Side-chain swaps in a minibinder against a DUF7693 protein

The surface this binder covers, on a DUF7693 domain-containing protein from Burkholderiaceae, runs across strands, loops and short stretches of helix, mixing aromatic rings with acidic side chains. The binder has 77 residues in three helices. All structures and outcomes here are computed predictions, and none is measured.

Target sequence: MSAIQASEIVEVFRQALRGEIAVKVEGDESWDKIYCGDVEFMFGEWRIVVFNDCSEFDYVSSALAPDGREGEFDDWWPGSPVDMLTMEELAAMENLVESLEPEVRA

Starting binder: SEEERVARLRRLVEALWSRYLDEALAAIDEPDPAYAADDLIYRIIDLEIPDPALARDRRHVRQQLRRRWRQVAKARQ

Co-folded model of the target and the binder:
């Protein structure tokens, strides 16, 4: 089993903050519309599910790497990738995801 | 040590989950199950880990209880 390390996900978040990869919200609801629950994103080719706790970027529920490796919350807890971000990075991530709108489905 | 802390928190999560399981399952039947479960979990944390100086412990236990509830809720769909 190939394990996704928490640091890999942190780097993906940082690439997004630097504008190096595109971020899209999946599903029908924007981050702002989900008061408590999982929100699925594409960070470039990474599929990352983040738990929204009343608008806070709380923890990564699961991740699927482009190479097919999977990771989930218990692989990292209590060392969630979110816990490895600085306070400034976390605030920036929250602002970034708040600006995303779901894509219109065909 | 961090290892001892994690082991302690895992035991606490198991104890709290067992103690509050019936109430957690009842939340699934509420009109807004996710809201009901979240409210319950915050109340459990305030009752069982009331010391605000233990904010990291409170957050990490909350995460585990919430994840377990969501797994049970999904399984009952």
């Amino acid at each position: 089993m190939s394990a996704i390390q928490a640091s890999e996900i942190v780097e993906v978040f940082r690439q997004a903050l630097r504008g190096e990869i595109a971020v899209k919200v999946e599903g029908d609801e924007s981050w702002d519309k989900i008061y408590c629950g999982d929100v699925e994103f594409m960070f470039g080719e990474w599929r990352i599910v983040v738990f929204n706790d009343c608008s806070e970027f709380d923890y990564v529920s699961s991740a699927l790497a482009p190479d097919g490796r999977e990771g989930e919350f218990d692989d990292w807890w209590p060392g969630s990738p979110v816990d490895m971000l600085t306070m400034e990075e976390l605030a920036a991530m929250e602002n970034l995801v708040e600006s995303l709108e779901p894509e219109v489905r065909a | 040590s961090e290892e001892e802390r994690v082991a302690r928190l895992r035991r606490l999560v198991e104890a709290l989950w067992s103690r509050y399981l019936d109430e957690a399952l009842a939340a699934i039947d509420e009109p807004d199950p996710a809201y009901a479960a979240d409210d319950l979990i915050y109340r459990i944390i305030d009752l069982e880990i009331p010391d605000p100086a233990l904010a990291r412990d409170r957050r990490h236990v909350r995460q585990q209880l919430r994840r377990r509830w969501r797994q049970v809720a999904k399984a009952r769909q």

Every swap is in the binder. Each variant is made from the parent, the best design so far, and compared with it.

Here R59→N keeps predicted binding steady. The arginine, on helix 3, forms salt bridges with target D58 and D83 and hydrogen-bonds to the D58 backbone. Asparagine only grazes D83, and binder R66 also loses its bridge to D58. The contacts do not explain why this costs so little. The parent stays.

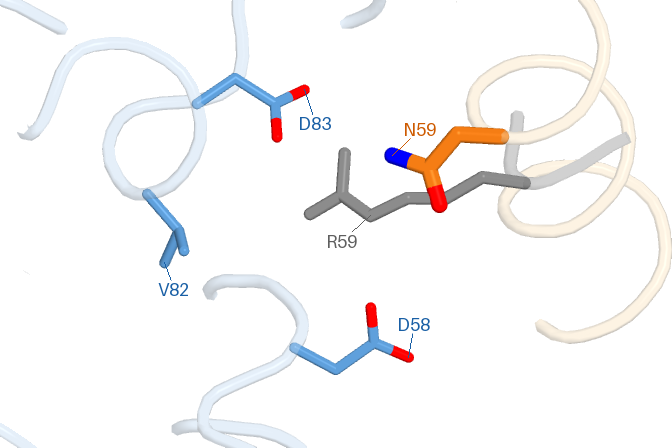
R59→N near target D58, V82 and D83, with the old side chain gray, the new one orange and target residues blue. Dashes in these pictures mark polar contacts in a single prediction; the description keeps to bonds found in a majority of the models.

The R67→K variant is expected to bind on par with the parent. Lysine, on helix 3, preserves the salt bridge to target E72 and the contact with F73, and adds a bridge to D74. One long cation seems to stand in for another, and the swap is not kept.

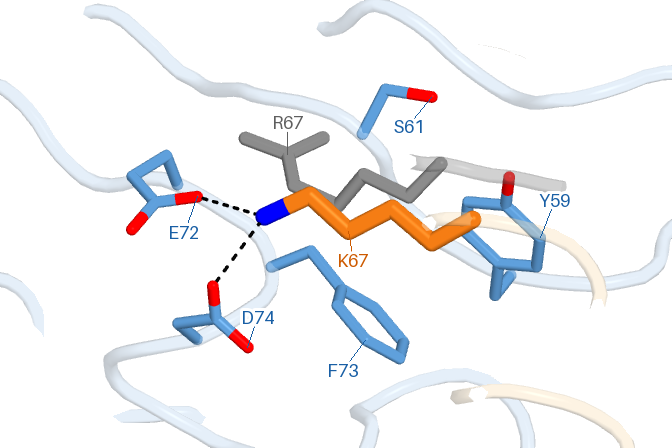
R67→K beside target E72, F73 and D74.

H60→Q with R67→Y yields a tighter binder in the prediction. On helix 3, Q60 retains the hydrogen bonds to target W77 and the P78 backbone, but gives up histidine's packing against W77 and its bond to D83. Y67 trades the E72 salt bridge for packing against target Y59, F73 and D74. Binder R10 and Q63 gain hydrogen bonds to the target backbone. A ring plausibly suits this aromatic patch, though neither swap is tested alone. This becomes the parent.

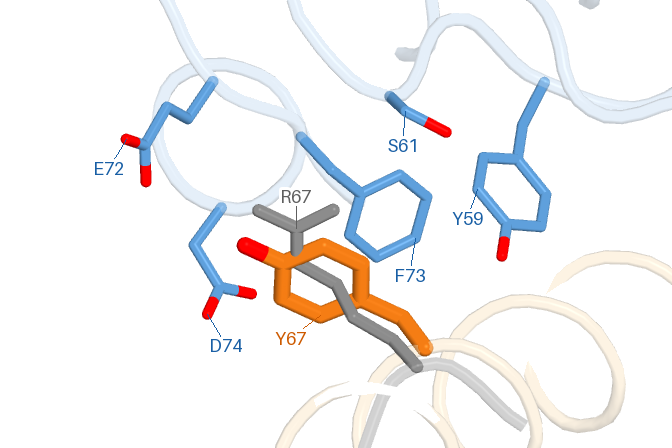
R67→Y among target Y59, S61, E72, F73 and D74.

For Q64→M with Y67→L, the predicted call is far worse. In the parent, Q64 on helix 3 lies against target F73 and W77 and hydrogen-bonds to D74, while Y67 covers Y59 and F73. The variant cannot be placed reliably on the target, so there are no new contacts to interpret. Both swaps are dropped.

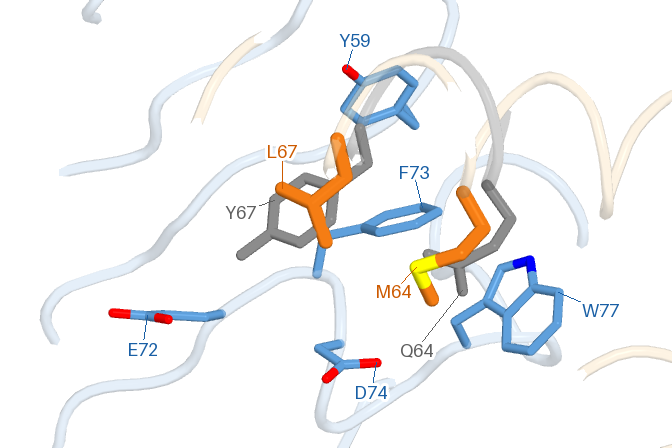
Y67→L and Q64→M with target Y59, F73, D74 and W77.

Introducing Q60→V and Q63→K is expected to lower binding. Valine still touches target P78 but loses glutamine's hydrogen bonds. K63, on helix 3, gains salt bridges to target D58 and D83 while leaving Y59. Binder R10, Y42 and R59 also lose hydrogen bonds. The added charge pairs apparently fail to compensate, and the parent stands.

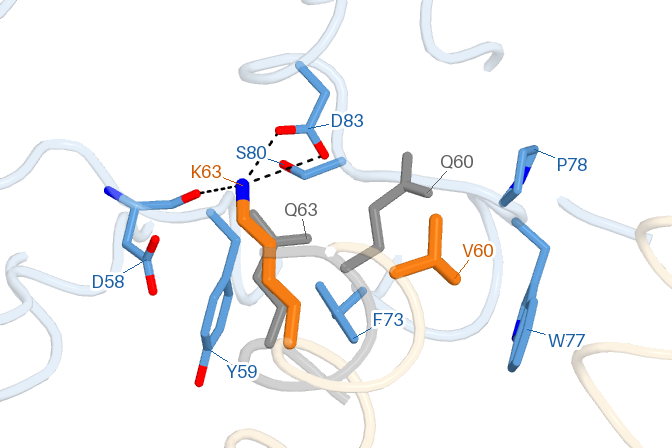
Q63→K and Q60→V near target D58, Y59, W77, P78 and D83.

Predicted binding after Q60→V with R70→V is unchanged, tentatively. This time V60 rests on target W77 and P78 and keeps its backbone hydrogen bond to W77. V70, on helix 3, loses a salt bridge to target D38 but still meets F51. Valine can evidently fit at 60, which casts suspicion on K63 in the previous variant. Neither swap is kept.

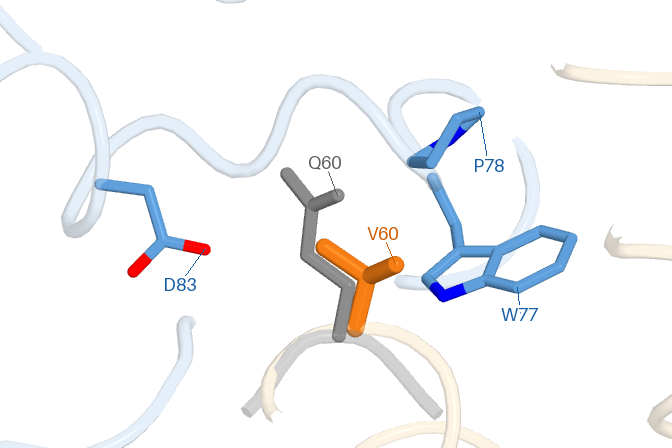
Q60→V beside target W77, P78 and D83.

Here R59→G with R62→W lowers predicted binding. Glycine abandons the arginine's salt bridges to target E56, D58 and D83. Tryptophan, also on helix 3, merely brushes D53 and D58, which R62 engages by charge. Removing both cations from such an acidic area may be too much, although glycine's flexibility or tryptophan's bulk could also matter. The parent stays.

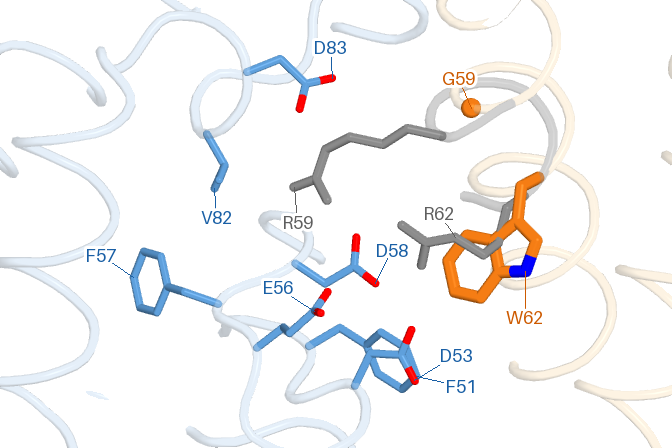
R59→G and R62→W facing target D53, E56, D58 and D83.

The R10→N, R62→S variant is expected to bind about as well as the parent. N10, on helix 1, still contacts target W77 but no longer hydrogen-bonds to its backbone. S62 has no lasting contact, so the salt bridges from this position to target D53 and D58 look dispensable in this setting. The pair is not carried forward.

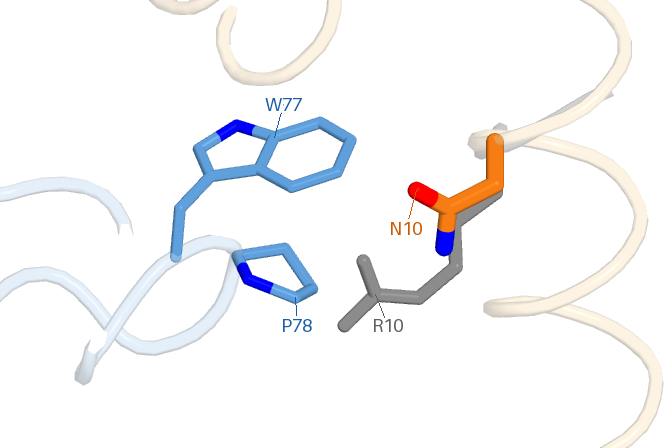
R10→N next to target W77 and P78.

R70→H with K74→R gives a binder modelled as tighter. Histidine gives up the salt bridge to target D38 and stays against F51, a reasonable partner for a ring. Position 74, further along helix 3, makes no stable target contact with either side chain. Binder Q60 gains packing against target W77. The contacts leave the source of the gain unclear, and both swaps enter the parent.

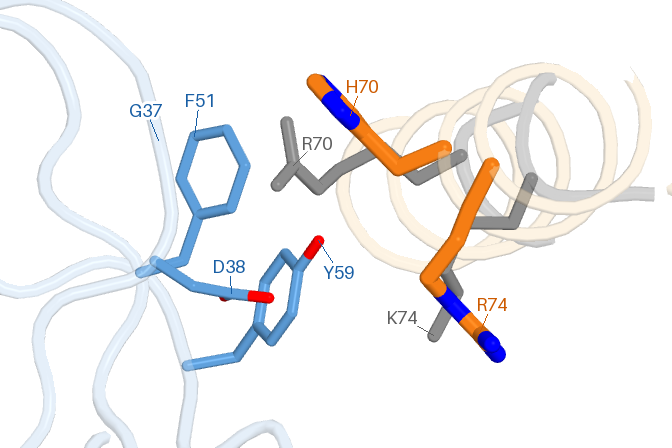
R70→H and K74→R with target G37, D38, F51 and Y59.

For R62→H, the computed call is worse. The arginine's salt bridge to target D58 disappears, histidine finds no steady partner, and binder R66 comes away from target Y59. Since serine was tolerated here alongside R10→N, lost charge is unlikely to be the whole explanation. R62 stays.

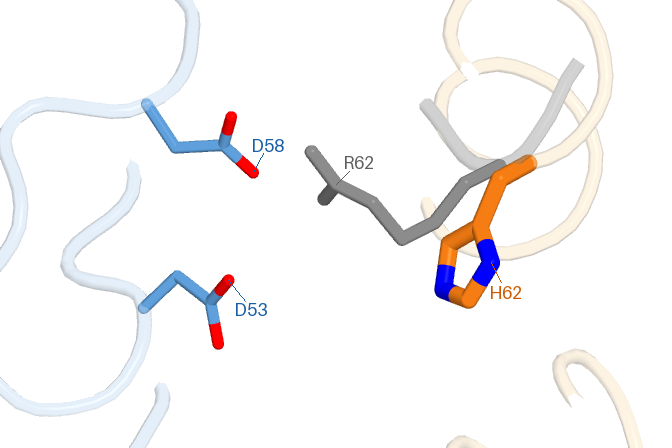
R62→H opposite target D53 and D58.

Introducing A34→P and Q63→D is predicted to weaken binding. Proline, on helix 2, loses alanine's faint contact with target C36. D63 still lies against target Y59 and F73, but forfeits the hydrogen bond to the D58 backbone and brings negative charge close to D58 and D83. Repulsion is a likely cost, and proline may also disturb its helix. Both are discarded.

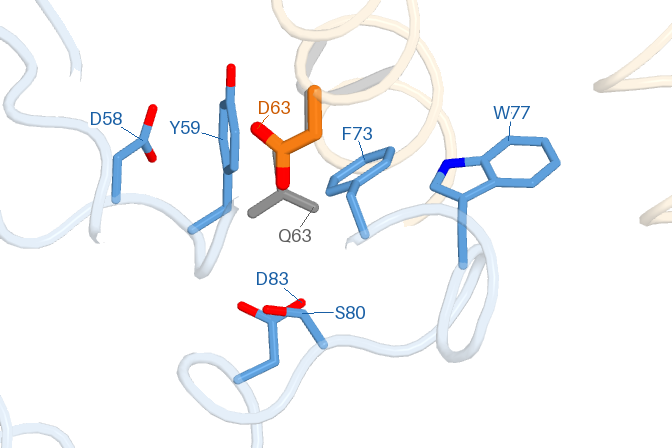
Q63→D among target D58, Y59, F73 and D83.

Modelled binding after A34→V with H70→Q is tentatively the same. Valine settles against target C36, which alanine hardly reaches, and Q70 keeps the contact with F51. Meanwhile binder R66 loses its salt bridges to target D53 and D58, and Q60 slips off W77. Gains and losses may cancel. The parent is unchanged.

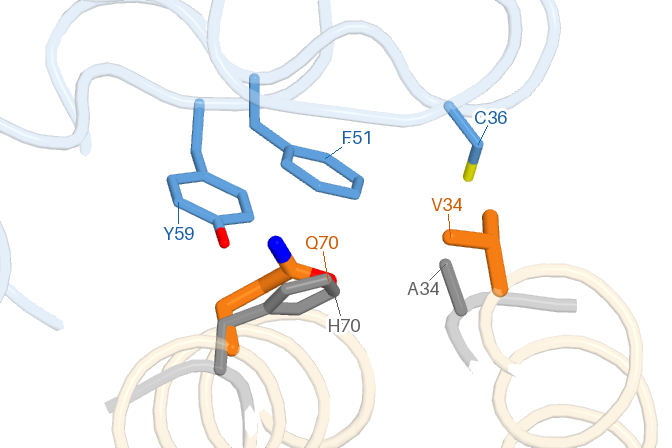
H70→Q and A34→V near target C36, F51 and Y59.

Here R10→F with R62→D reduces predicted binding. Phenylalanine stays against target W77, but its side chain cannot hydrogen-bond to the backbone there. D62 replaces a salt bridge with like charge near target D53 and D58. Comparable contacts were lost without penalty in the N10, S62 variant, so repulsion is a plausible added cost. Neither swap is kept.

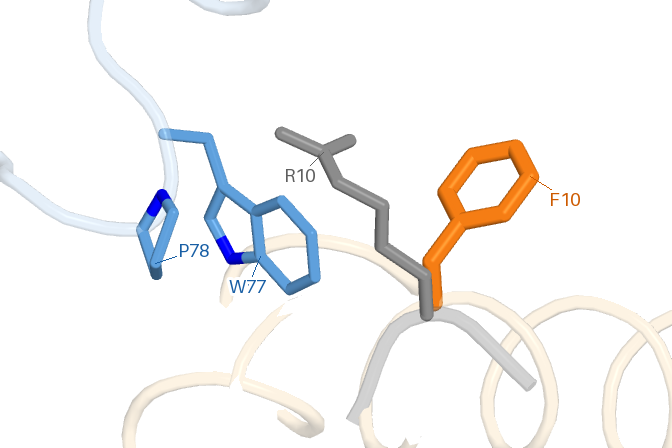
R10→F beside target W77 and P78.

The Q64→A variant is predicted to bind more strongly than the parent. Alanine gives up the hydrogen bond to target D74 yet still touches F73 and W77. A methyl group seems sufficient against these rings, and it favors a helix without confining a flexible polar side chain. A64 joins the parent.

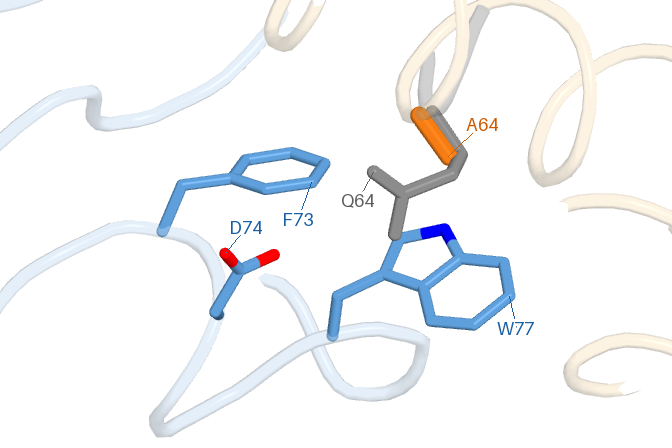
Q64→A with target F73, D74 and W77.

R62→L with R66→A yields a looser binder in the model. Leucine loses the bridge to target D58 and only skims D53. R66, on helix 3, lies across target F51 and Y59 and pairs with D53 and D58, whereas alanine scarcely reaches Y59. Lost charge and lost packing come together, so their effects cannot be separated. The parent holds.

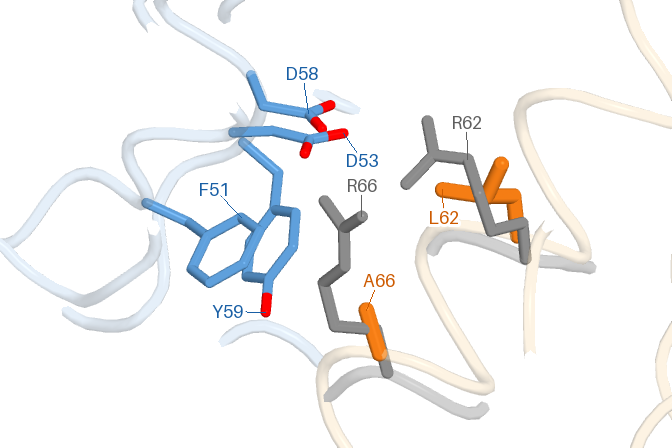
R66→A and R62→L facing target F51, D53, D58 and Y59.

For A64→G, the predicted call is worse. Without the methyl group, contact with target F73 and W77 nearly vanishes, and glycine probably loosens the helix too. A new salt bridge from binder R68 to target D74 does not make up the difference. Alanine stays.

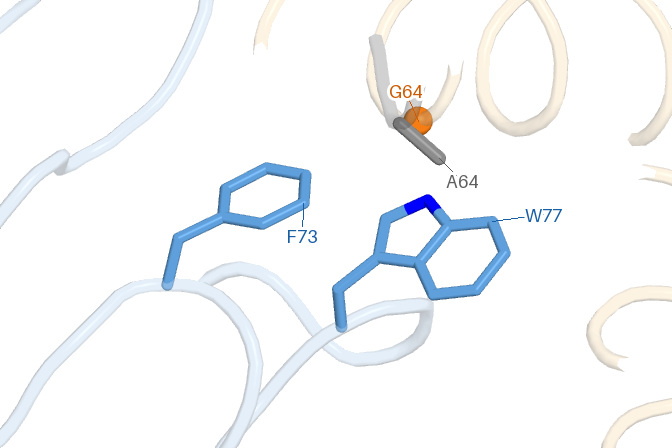
A64→G beside target F73 and W77.

Introducing V6→L is expected to lower binding. Both side chains, on helix 1, rest against target P78, but with leucine the hydrogen bonds from binder R10 to the target's W77 backbone and from binder Q63 to target D58 are lost. The longer side chain may nudge the binder out of position. V6 is retained.

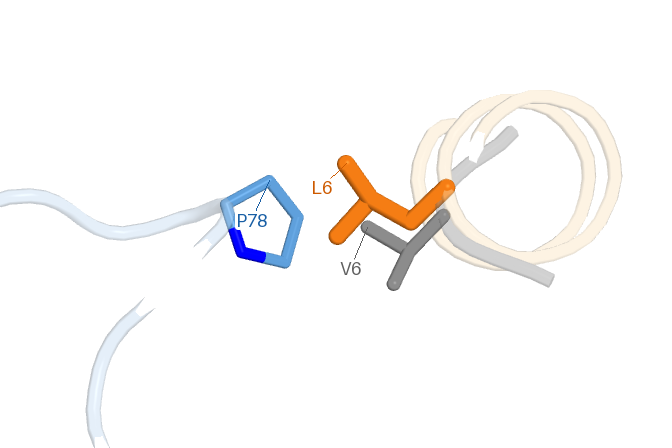
V6→L next to target P78.

Predicted binding after D38→R is improved, tentatively. This binder aspartate on helix 2 only grazes target C36, and in the starting design it sits near the like-charged target D53. Arginine lies along C36 and C54 and forms a salt bridge with D53, to which binder Y42 regains a hydrogen bond. Matching the target's charge and adding packing seem to outweigh contacts lost at binder R10, Q63 and A64. This is the new parent.

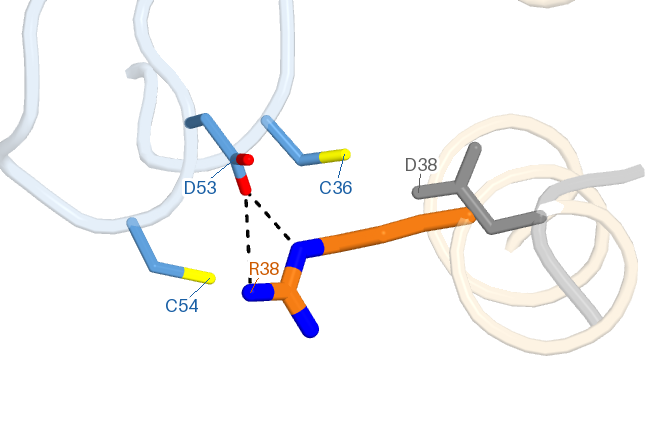
D38→R with target C36, D53 and C54.

Here A34→V with R66→M raises predicted binding. V34 now reaches target F51 as well as C36. Methionine surrenders the salt bridges to target D53 and D58 but remains against F51 and Y59, where a long nonpolar chain is a natural fit. Binder Y35 gains contact with target C36 and C54, and Q63 recovers a hydrogen bond to D58. A34→V gave no net gain in its earlier pairing, so the credit stays with the combination. Both are kept.

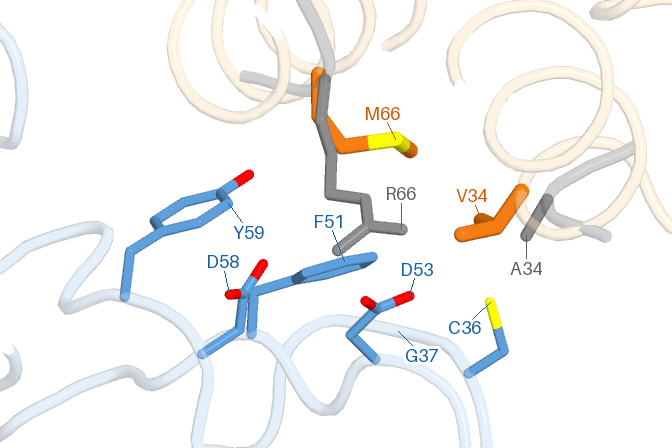
R66→M and A34→V among target C36, F51, D53, D58 and Y59.

That variant is the best overall, carrying A34→V, D38→R, H60→Q, Q64→A, R66→M, R67→Y, R70→H and K74→R. It is predicted to bind far better than the start, with a confidently modelled interface.

Final binder: SEEERVARLRRLVEALWSRYLDEALAAIDEPDPVYAARDLIYRIIDLEIPDPALARDRRQVRQALMYRWHQVARARQ

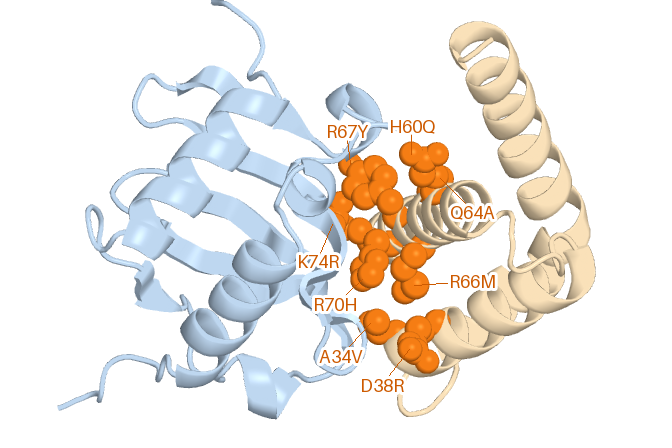
The final complex, with the target pale blue, the binder pale orange and side chains that differ from the start as orange spheres.

The predictions favor a binder that covers this target's exposed rings with well-sized side chains. Helix 3 carries most of the interface. It does best with tyrosine at 67 against target Y59 and F73, alanine at 64 against W77, neutral glutamine at 63 by D58, and methionine at 66 with histidine at 70 over F51. Binder Q60 and the helix 1 residues V6, L9, R10 and V13 cover target W77 and P78, while V34 and Y35 on helix 2 cover C36.

Around the target's acidic D53, D58 and D83, the predictions favor arginine at binder 38, supported by Y42, R59 and R62, although 59 and 62 each tolerate a small polar residue in one variant. Salt bridges alone are a poor guide, since several improved variants give one up. The models argue against acids at binder 38, 62 or 63, histidine at 62, glycine at 64 and leucine at 6. Lysine at 63, proline at 34 and alanine at 66 are suspect from paired swaps only, and M64 with L67 is the combination most clearly to avoid.